The target is a luciferase domain-containing protein from Limnohabitans planktonicus.

Target sequence: MHKLKQFLPQKIYLPHTMKLSDKGPIKPPPTMPGLLGDLVETIQKWPGVISATHWDLYRPSVADGADFYIGDNEIGHIHFDGEAHVATDAQISQSFIEQGKAQPFRYRADPTYRHWTQVKITNPTHCENTLALFRANYERLTVLARPVTC

Starting minibinder: PKTPEELKDEFVQRFGRLVLRRMIAYLERAAAEGRIPTKEEAMEEFNKHFMATMEEFKATGFPIPHSDTLKLLRMYLERQVEAMLRTLQ

Modelled complex:
């Protein structure tokens, strides 16, 4: 009876960041409606982008949007409800927030997400802002992913 | 007052350990009855406890971490349940 108590640790340790493989099976992103679909199709065509289904937390076989990665680094993800979360650095975050084109991510108090940004996409202007935000972060991450030549 | 990082860790510890205790109790009951649940049965029960425990934490007003943290925690807990099943076999 007590042989399973060994699986109740005193402390749980989790990794700090999520790779795409940590999120579930890697499958093509779902078709998304309207402006969201156009946005996803544009981003997924950028050279080096890995796009995949963003899975629902409670129903891990149910799609909840699209994830976008460069190697092990998340660019961001877009939910079916139009909420976009972008894994920006401090410079991109500050720039887009100051321009009024993105908002601070609501979990920014957590150091992991300190410089993340968000956009709630409800119109074409929000879509344009999200595309620009994803593009800026994509370009940053593509530079970081290049092999060191020296 | 606690930092956001301390609140996240408190959630991970309290939530994660509670789900594990509930799964241990479930699997110990099955073993006492001479049964070993299939992986599918155990994961269905795990999801019930994960969801119920989440609702309990929401009801008390405890801050809920970002979904990435919850997904990492879920993966860890699932691996523990799989290890428990292997131990029963």
């Amino acid at each position: 009876m007590h042989k399973l108590k060994q699986f109740l640790p005193q402390k749980i340790y989790l990794p700090h960041t999520m790779k795409l493989s940590d999120k579930g099976p890697i499958k093509p992103p779902p078709t998304m409606p309207g402006l969201l679909g156009d946005l996803v199709e544009t981003i997924q065509k950028w050279p080096g982008v890995i796009s995949a289904t963003h899975w629902d937390l409670y129903r891990p076989s149910v799609a909840d949007g699209a994830d976008f990665y460069i190697g092990d680094n998340e660019i961001g993800h877009i939910h079916f409800d139009g909420e976009a979360h972008v894994a920006t650095d401090a410079q991109i975050s500050q720039s887009f927030i100051e321009q009024g084109k993105a908002q601070p991510f609501r979990y920014r108090a957590d150091p992991t997400y300190r410089h993340w940004t968000q956009v709630k996409i409800t119109n074409p202007t929000h879509c344009e802002n999200t595309l620009a935000l994803f593009r800026a972060n994509y370009e940053r991450l593509t530079v970081l992913a290049r092999p060191v030549t020296c | 007052p606690k930092t956001p990082e301390e609140l996240k860790d408190e959630f991970v510890q309290r939530f994660g350990r509670l789900v594990l205790r509930r799964m241990i109790a479930y699997l110990e009951r099955a073993a006492a009855e001479g049964r070993i649940p299939t992986k599918e049965e155990a994961m269905e029960e795990f999801n019930k406890h994960f969801m119920a425990t989440m609702e309990e934490f929401k009801a008390t007003g405890f801050p809920i971490p970002h979904s990435d943290t919850l997904k990492l925690l879920r993966m860890y807990l699932e691996r523990q349940v799989e290890a428990m099943l292997r131990t029963l076999q």

None of these binders was made or assayed, so every structure and every effect on binding is a prediction.

The first variant combined R17L, E41Q, S67E and M75R in the binder. R17 had rested against target L8 and hydrogen-bonded to the backbone of P9, and E41 had no lasting contact. S67 grazed target L57, and M75 lay against D22. Predicted binding was greatly improved, and this variant became the reference. L17 met target L8, P9 and I12, while E67 hydrogen-bonded to target H54 despite the nearby negative charge of D64. R75 formed a salt bridge with target D22 and a hydrogen bond to the backbone of S21. Q41 stayed off the target. Both the nonpolar fit and the new polar bonds plausibly helped, but their shares cannot be separated.

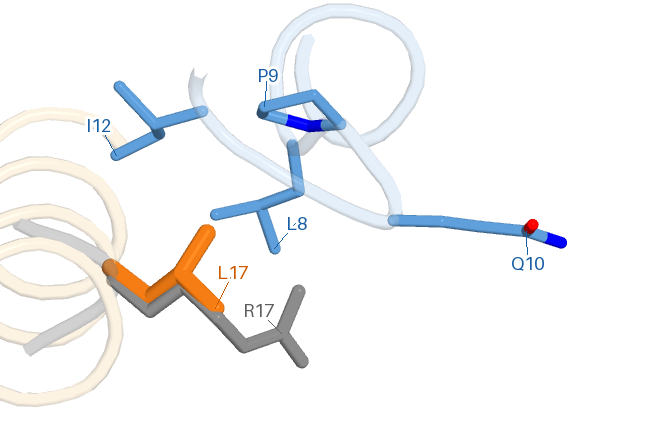
R17L beside target L8, P9, Q10 and I12, with the old side chain in gray, the new one in orange and the target in blue. In every panel, a dashed line is a polar contact in that particular model; the text follows the consensus of the predictions, so the two can differ.

L20I and L27A altered two leucines in the binder's first helix, which touched target L8 and L4 respectively. The pair was predicted to be neutral and was not kept. I20 reached target P9 as well as L8, whereas A27 hardly reached L4, and binder M84 also lost L4. A small gain may have offset a small loss, or neither may have mattered.

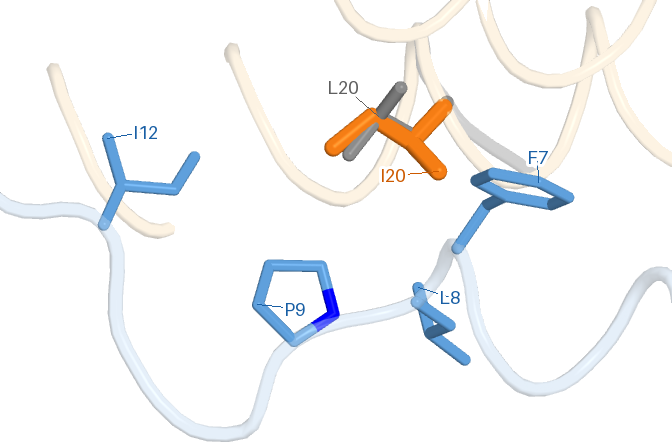
L20I near target F7, L8, P9 and I12.

R21Y came with L72V. Binder R21 lay against target L8, and L72, in the third helix, against P15, M18 and D22. The variant ranked about level with the reference, which stood. Y21 retained target L8, and V72 exchanged D22 for L14. Valine apparently preserved enough nonpolar contact in this company.

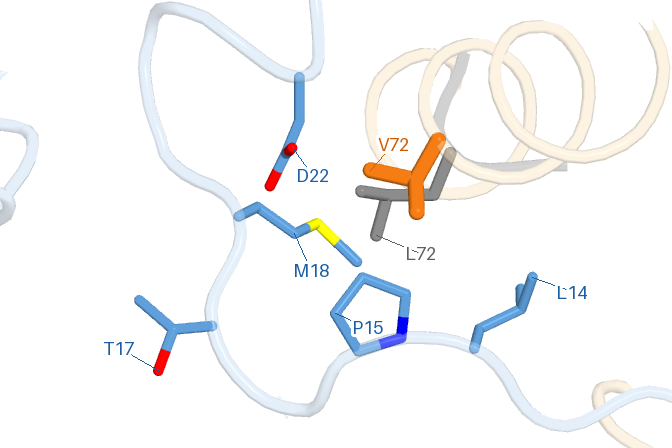
L72V among target L14, P15, T17, M18 and D22.

M51R and T69E replaced a second-helix methionine resting on target Y58 and a third-helix threonine that only brushed target L14 and Y113. This variant was superior by the score and became the reference. R51 still lay against Y58, E69 hydrogen-bonded to Y113, and binder D68 recovered a salt bridge with target K23. The longer reach of glutamate is a likely explanation, although it was not tried alone.

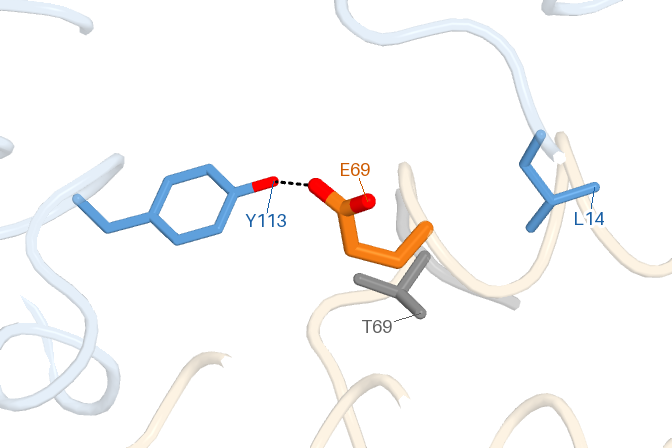
T69E with target L14 and Y113.

K8Y, on its own, replaced a first-helix lysine that formed a salt bridge with target D110. It was predicted to be severely damaging and was dropped. Y8 settled against target A109, the salt bridge was gone, and binder E69 lost its hydrogen bond to Y113. An uncharged ring seems a poor replacement for a flexible, positive side chain beside this aspartate.

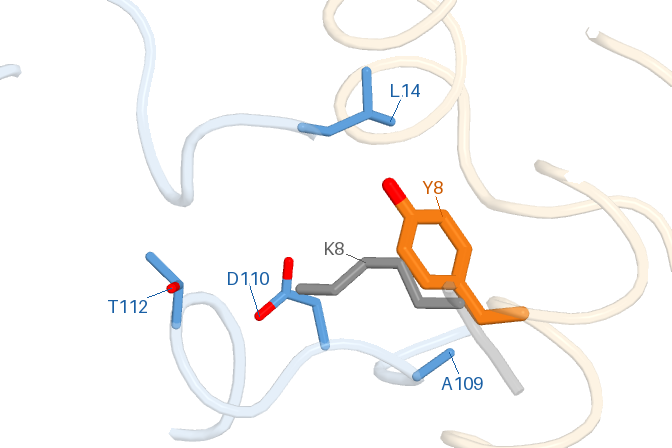
K8Y near target L14, A109, D110 and T112.

L72F, another single substitution, enlarged the binder residue lying against target P15, M18 and D22. It ranked better and was adopted as the reference. F72 held those contacts and added target L14, probably because the ring covered this mostly nonpolar patch more fully. Elsewhere, binder K8 gained target L14 and binder D9 paired with target K11, while binder H66 lost its hydrogen bond to Y113.

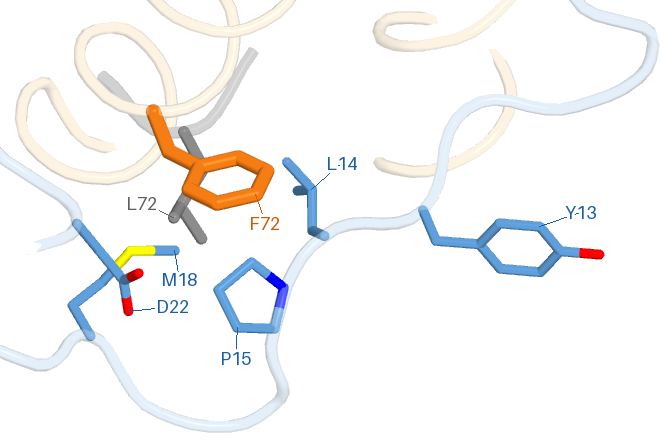
L72F against target Y13, L14, P15, M18 and D22.

N47Y changed a second-helix asparagine that made only glancing contact with target Y58. Predicted binding was essentially unchanged, so the reference stayed. Y47 reached target P60, but this extra contact, probably at the rim of the interface, brought no evident benefit.

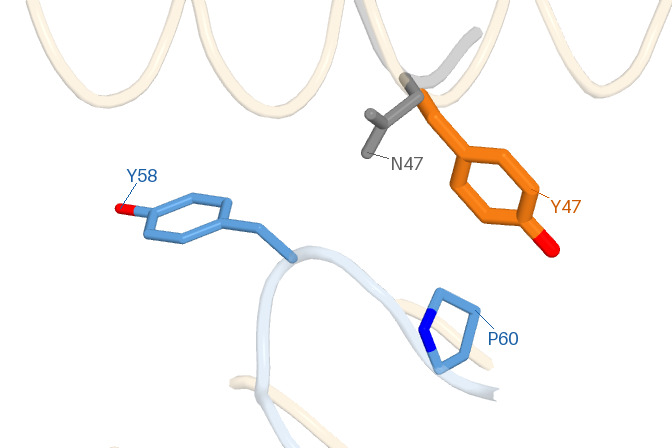
N47Y beside target Y58 and P60.

P4Y, E67R, K71R and Y76D were made together. Binder P4 touched target A109, and E67 hydrogen-bonded to H54. K71 lay against target K23 and L57 and bonded to H54 and the backbone of W55, while Y76 covered P9 and I12. The combination ranked far worse and was discarded. Y4 added target D110 and R67 formed a salt bridge with D64, but neither R67 nor R71 bonded to H54. D76 scarcely reached target I12 and L14. Losing the histidine bonds and putting a charge beside a nonpolar patch are both plausible causes.

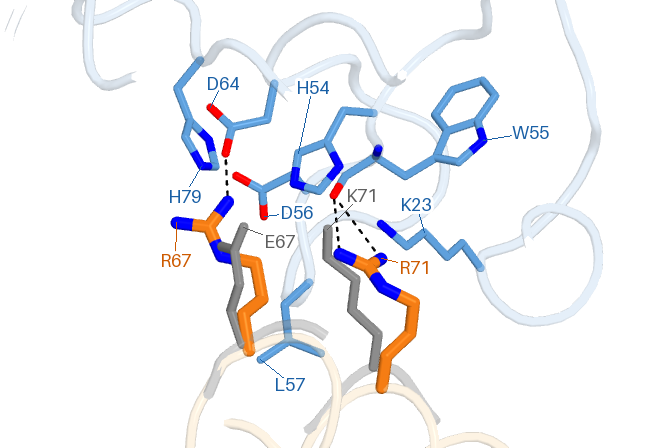
K71R and E67R near target K23, H54, W55, L57 and D64.

A31V and E78K involved a binder alanine with no persistent target contact and a glutamate that skimmed target P60. They were predicted to be tolerated, without displacing the reference. Neither new side chain engaged the target, which probably explains why even a charge reversal mattered little. Binder R74 lost its hydrogen bond to the backbone of target L57 at no apparent net cost.

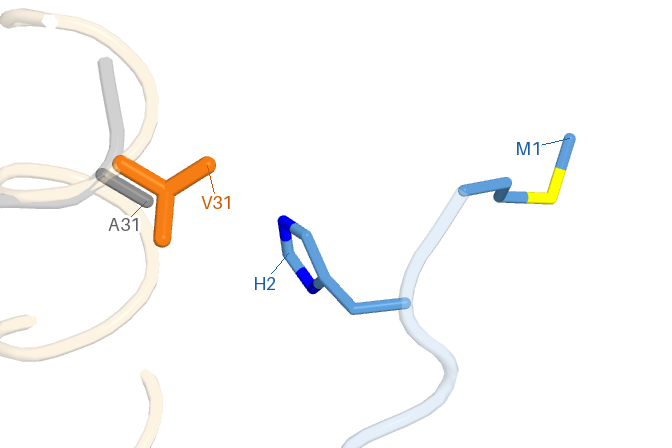
A31V near target M1 and H2.

K8H returned to the binder lysine, which now touched target L14 in addition to pairing with D110. Predicted binding was sharply reduced, and the lysine was retained. H8 made only faint contact with D110, and the salt bridge between binder D9 and target K11 disappeared. Histidine is shorter and mostly uncharged at neutral pH, so, like tyrosine, it probably could not supply the charge this site favors.

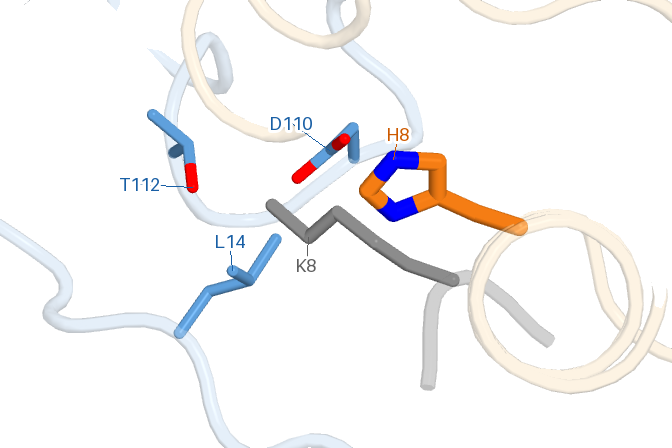
K8H with target L14, D110 and T112.

R21K and R51Y replaced binder arginines lying against target L8 and Y58 respectively. The result was neither superior nor inferior by the score, and the reference was kept. Both contacts survived, suggesting that these positions offered the target a surface to lean on and did not specifically need arginine.

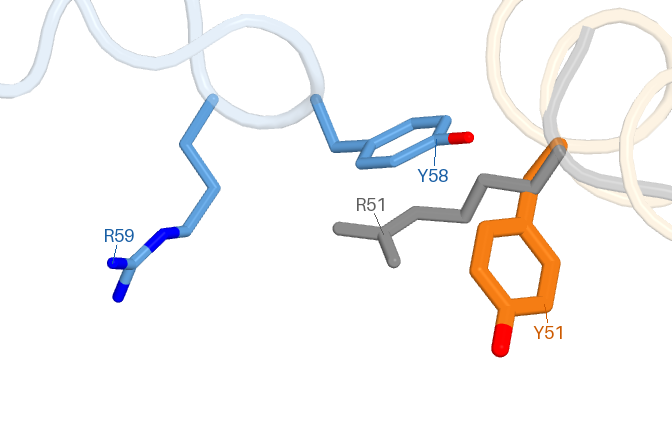
R51Y beside target Y58 and R59.

Another variant joined K8Y with A31L, F57I and T87S. Binder K8 engaged target L14 and D110, T87 touched F7, and neither A31 nor F57 had a stable target contact. The set was predicted to be strongly deleterious and was rejected. Y8 only grazed L14 and D110, with no salt bridge. L31 brushed target L4, I57 remained off the target, and S87 kept F7. Since K8Y had been very costly alone, it could account for the loss, though the others were not cleared.

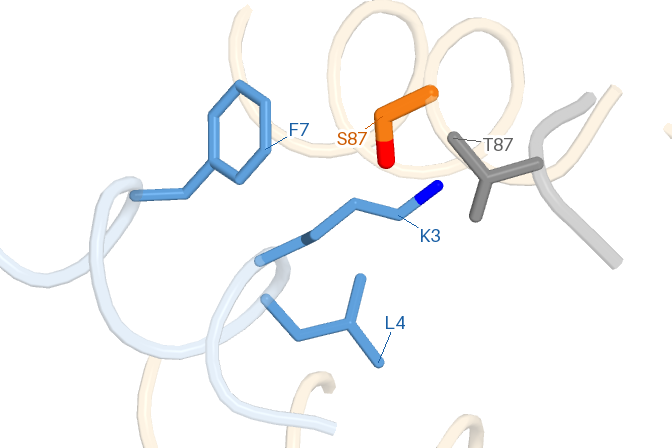
T87S near target K3, L4 and F7.

R21K was then paired with N47H, at binder positions that touched target L8 and, weakly, Y58. The ranking hardly moved, and neither was carried forward. K21 kept L8, and H47 reached target P60 as tyrosine had. Again, a ring at position 47 seemed to add little.

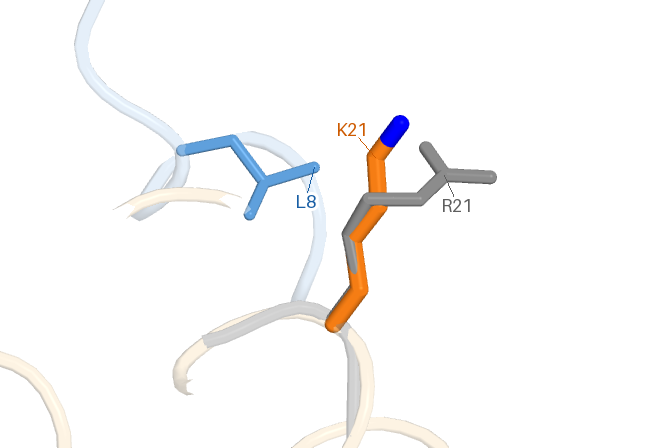
R21K beside target L8.

R51W, E69K, R75S and L88I formed the next variant. In the reference, binder R51 touched target Y58, and E69 lay against L14, M18 and Y113, close to the like-charged D110. R75 now rested on target G24, and L88 on L4. This variant was far inferior by the score and was set aside. Its placement on the target was too uncertain for contacts to be read. The charge reversal at position 69 is one suspect, but no substitution can be singled out.

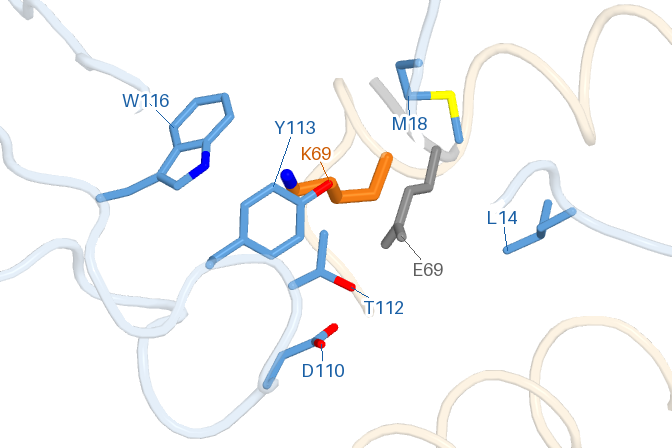
E69K, overlaid on the reference's pose, with target L14, M18, D110, Y113 and W116.

R51Q and E69S revisited the binder arginine on target Y58 and the glutamate against L14, M18 and Y113. Predicted binding was greatly reduced, leaving the reference in place. Q51 kept Y58, but S69 made only slight contact with the glutamate's former partners. Because position 51 had accepted tyrosine, shortening residue 69 is the likelier cause, even though it removed a negative charge near target D110.

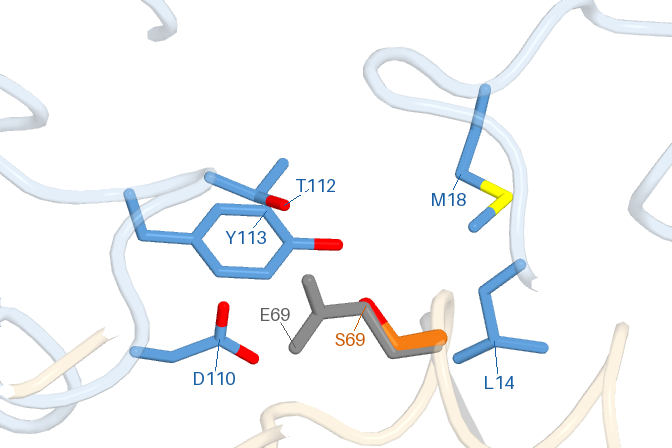
E69S near target L14, M18, D110, T112 and Y113.

R51L was combined with I64L, which altered a binder loop residue just within reach of target Y107; R51 had rested on target Y58. The two were predicted to be neutral and were not adopted. L51 maintained the Y58 contact, and L64 remained marginal. Position 51 thus appeared not to need a charge, strengthening the suspicion that E69S had caused the preceding loss.

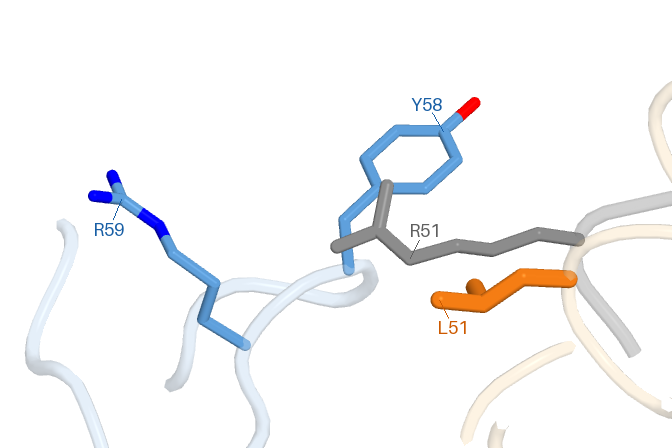
R51L beside target Y58 and R59.

N47D, E69S, K71R and A83E were introduced together. Binder N47 grazed target Y58, E69 met L14, M18 and Y113, and A83 touched F7. K71 lay against target K23 and L57 and bonded to H54 and the W55 backbone. The variant ranked much worse, and the reference held. D47 was out of contact, and E83 still touched F7. S69 again fell short of its neighbors, and R71 again kept the W55 bond but lost H54. Either recurring defect could have contributed, though neither was isolated.

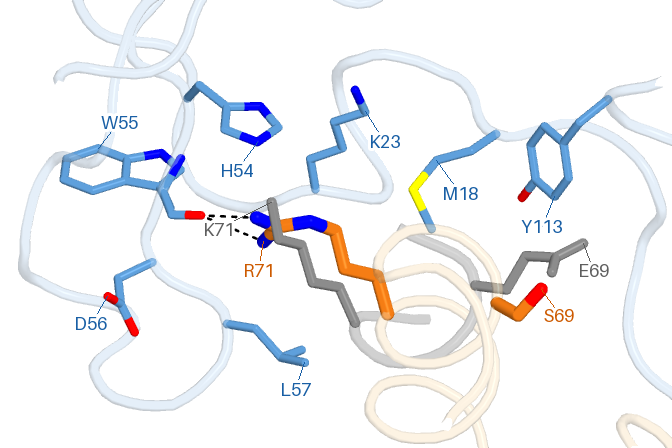
K71R and E69S with target M18, K23, H54, W55, L57 and Y113.

E5I alone changed a glutamate near the binder's N-terminus that lay against target P111. It was predicted to be highly damaging and was not kept. I5 still touched P111, so the local contacts do not explain the loss. Binder K8 lost target L14 and binder D9 lost its salt bridge with K11, hinting at a shift of the first helix.

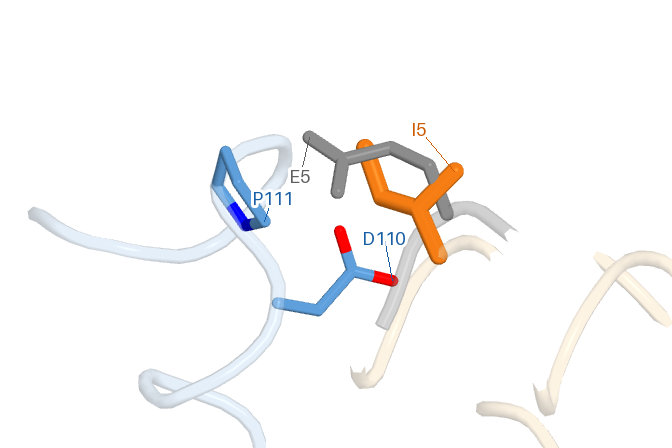
E5I near target D110 and P111.

Q13L, M54F, F72Y and R74E spanned all three binder helices. Q13 touched target K11 and I12 and hydrogen-bonded to the I12 backbone, while M54 brushed Y58. F72 covered target L14, P15, M18 and D22, and R74 touched P60 and bonded to the L57 backbone. The variant ranked worse and was not taken up. L13 met target Q10 and K11 without the hydrogen bond, and E74 lost hold of the target. F54 gained target L57 and Y58 as binder F50 lost them, and Y72 kept the phenylalanine's contacts. The lost backbone bonds may have contributed, although the R74 bond had earlier vanished without evident cost.

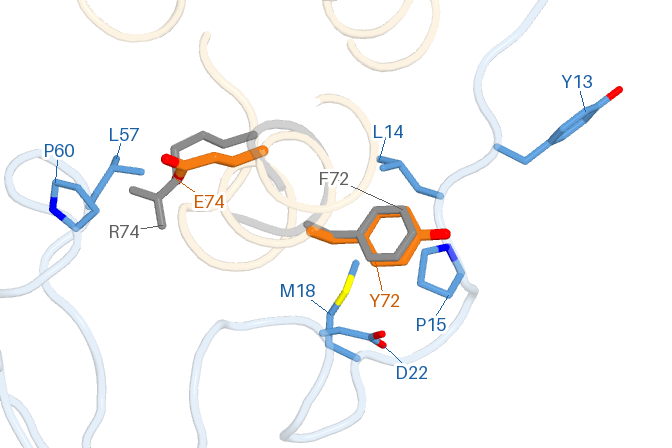
F72Y and R74E near target L14, P15, M18, D22, L57 and P60.

The best design overall was the reference established by L72F, which also carried R17L, E41Q, M51R, S67E, T69E and M75R. It ranked far better than the starting binder, and its interface was predicted with confidence.

Final sequence: PKTPEELKDEFVQRFGLLVLRRMIAYLERAAAEGRIPTKEQAMEEFNKHFRATMEEFKATGFPIPHEDELKFLRRYLERQVEAMLRTLQ

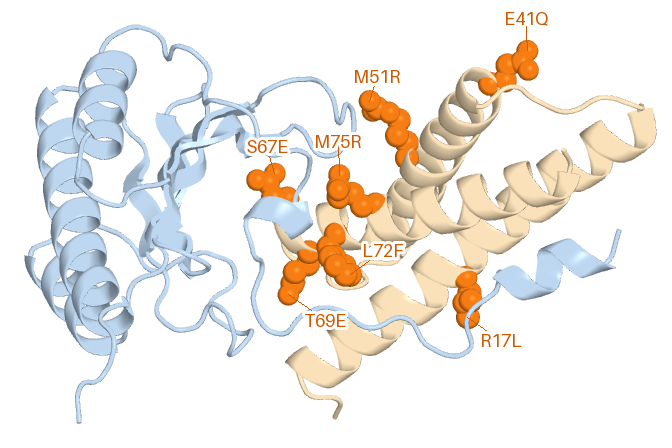
The final complex, with the target in pale blue, the binder in pale orange and the side chains that differ from the start as orange spheres.

The predictions favor a binder that covers the target's nonpolar N-terminal stretch and adds a few well-placed polar groups. Binder L17, L20, I24, Y76 and M84 supplied nonpolar surface for target L4, F7, L8, P9 and I12. At binder position 72, phenylalanine was preferred to leucine against target L14, P15 and M18. The clearest polar requirement was binder K8, opposite target D110, where tyrosine and histidine were both very costly. Binder E5 also resisted replacement by isoleucine, for unclear reasons.

Evidence from combined substitutions favors the long glutamate at binder position 69, against target L14, M18 and Y113, and keeping E67 and K71 bonded to target H54. More tentatively, it supports retaining binder Q13 and R74. Serine or lysine at binder position 69, arginine at 71 and aspartate at 76 appeared only in variants that ranked far worse, and are best avoided. Binder positions 21, 31, 47 and 51 accepted varied side chains, but adding rim contacts, such as those from position 47 to target P60, did not improve predicted binding.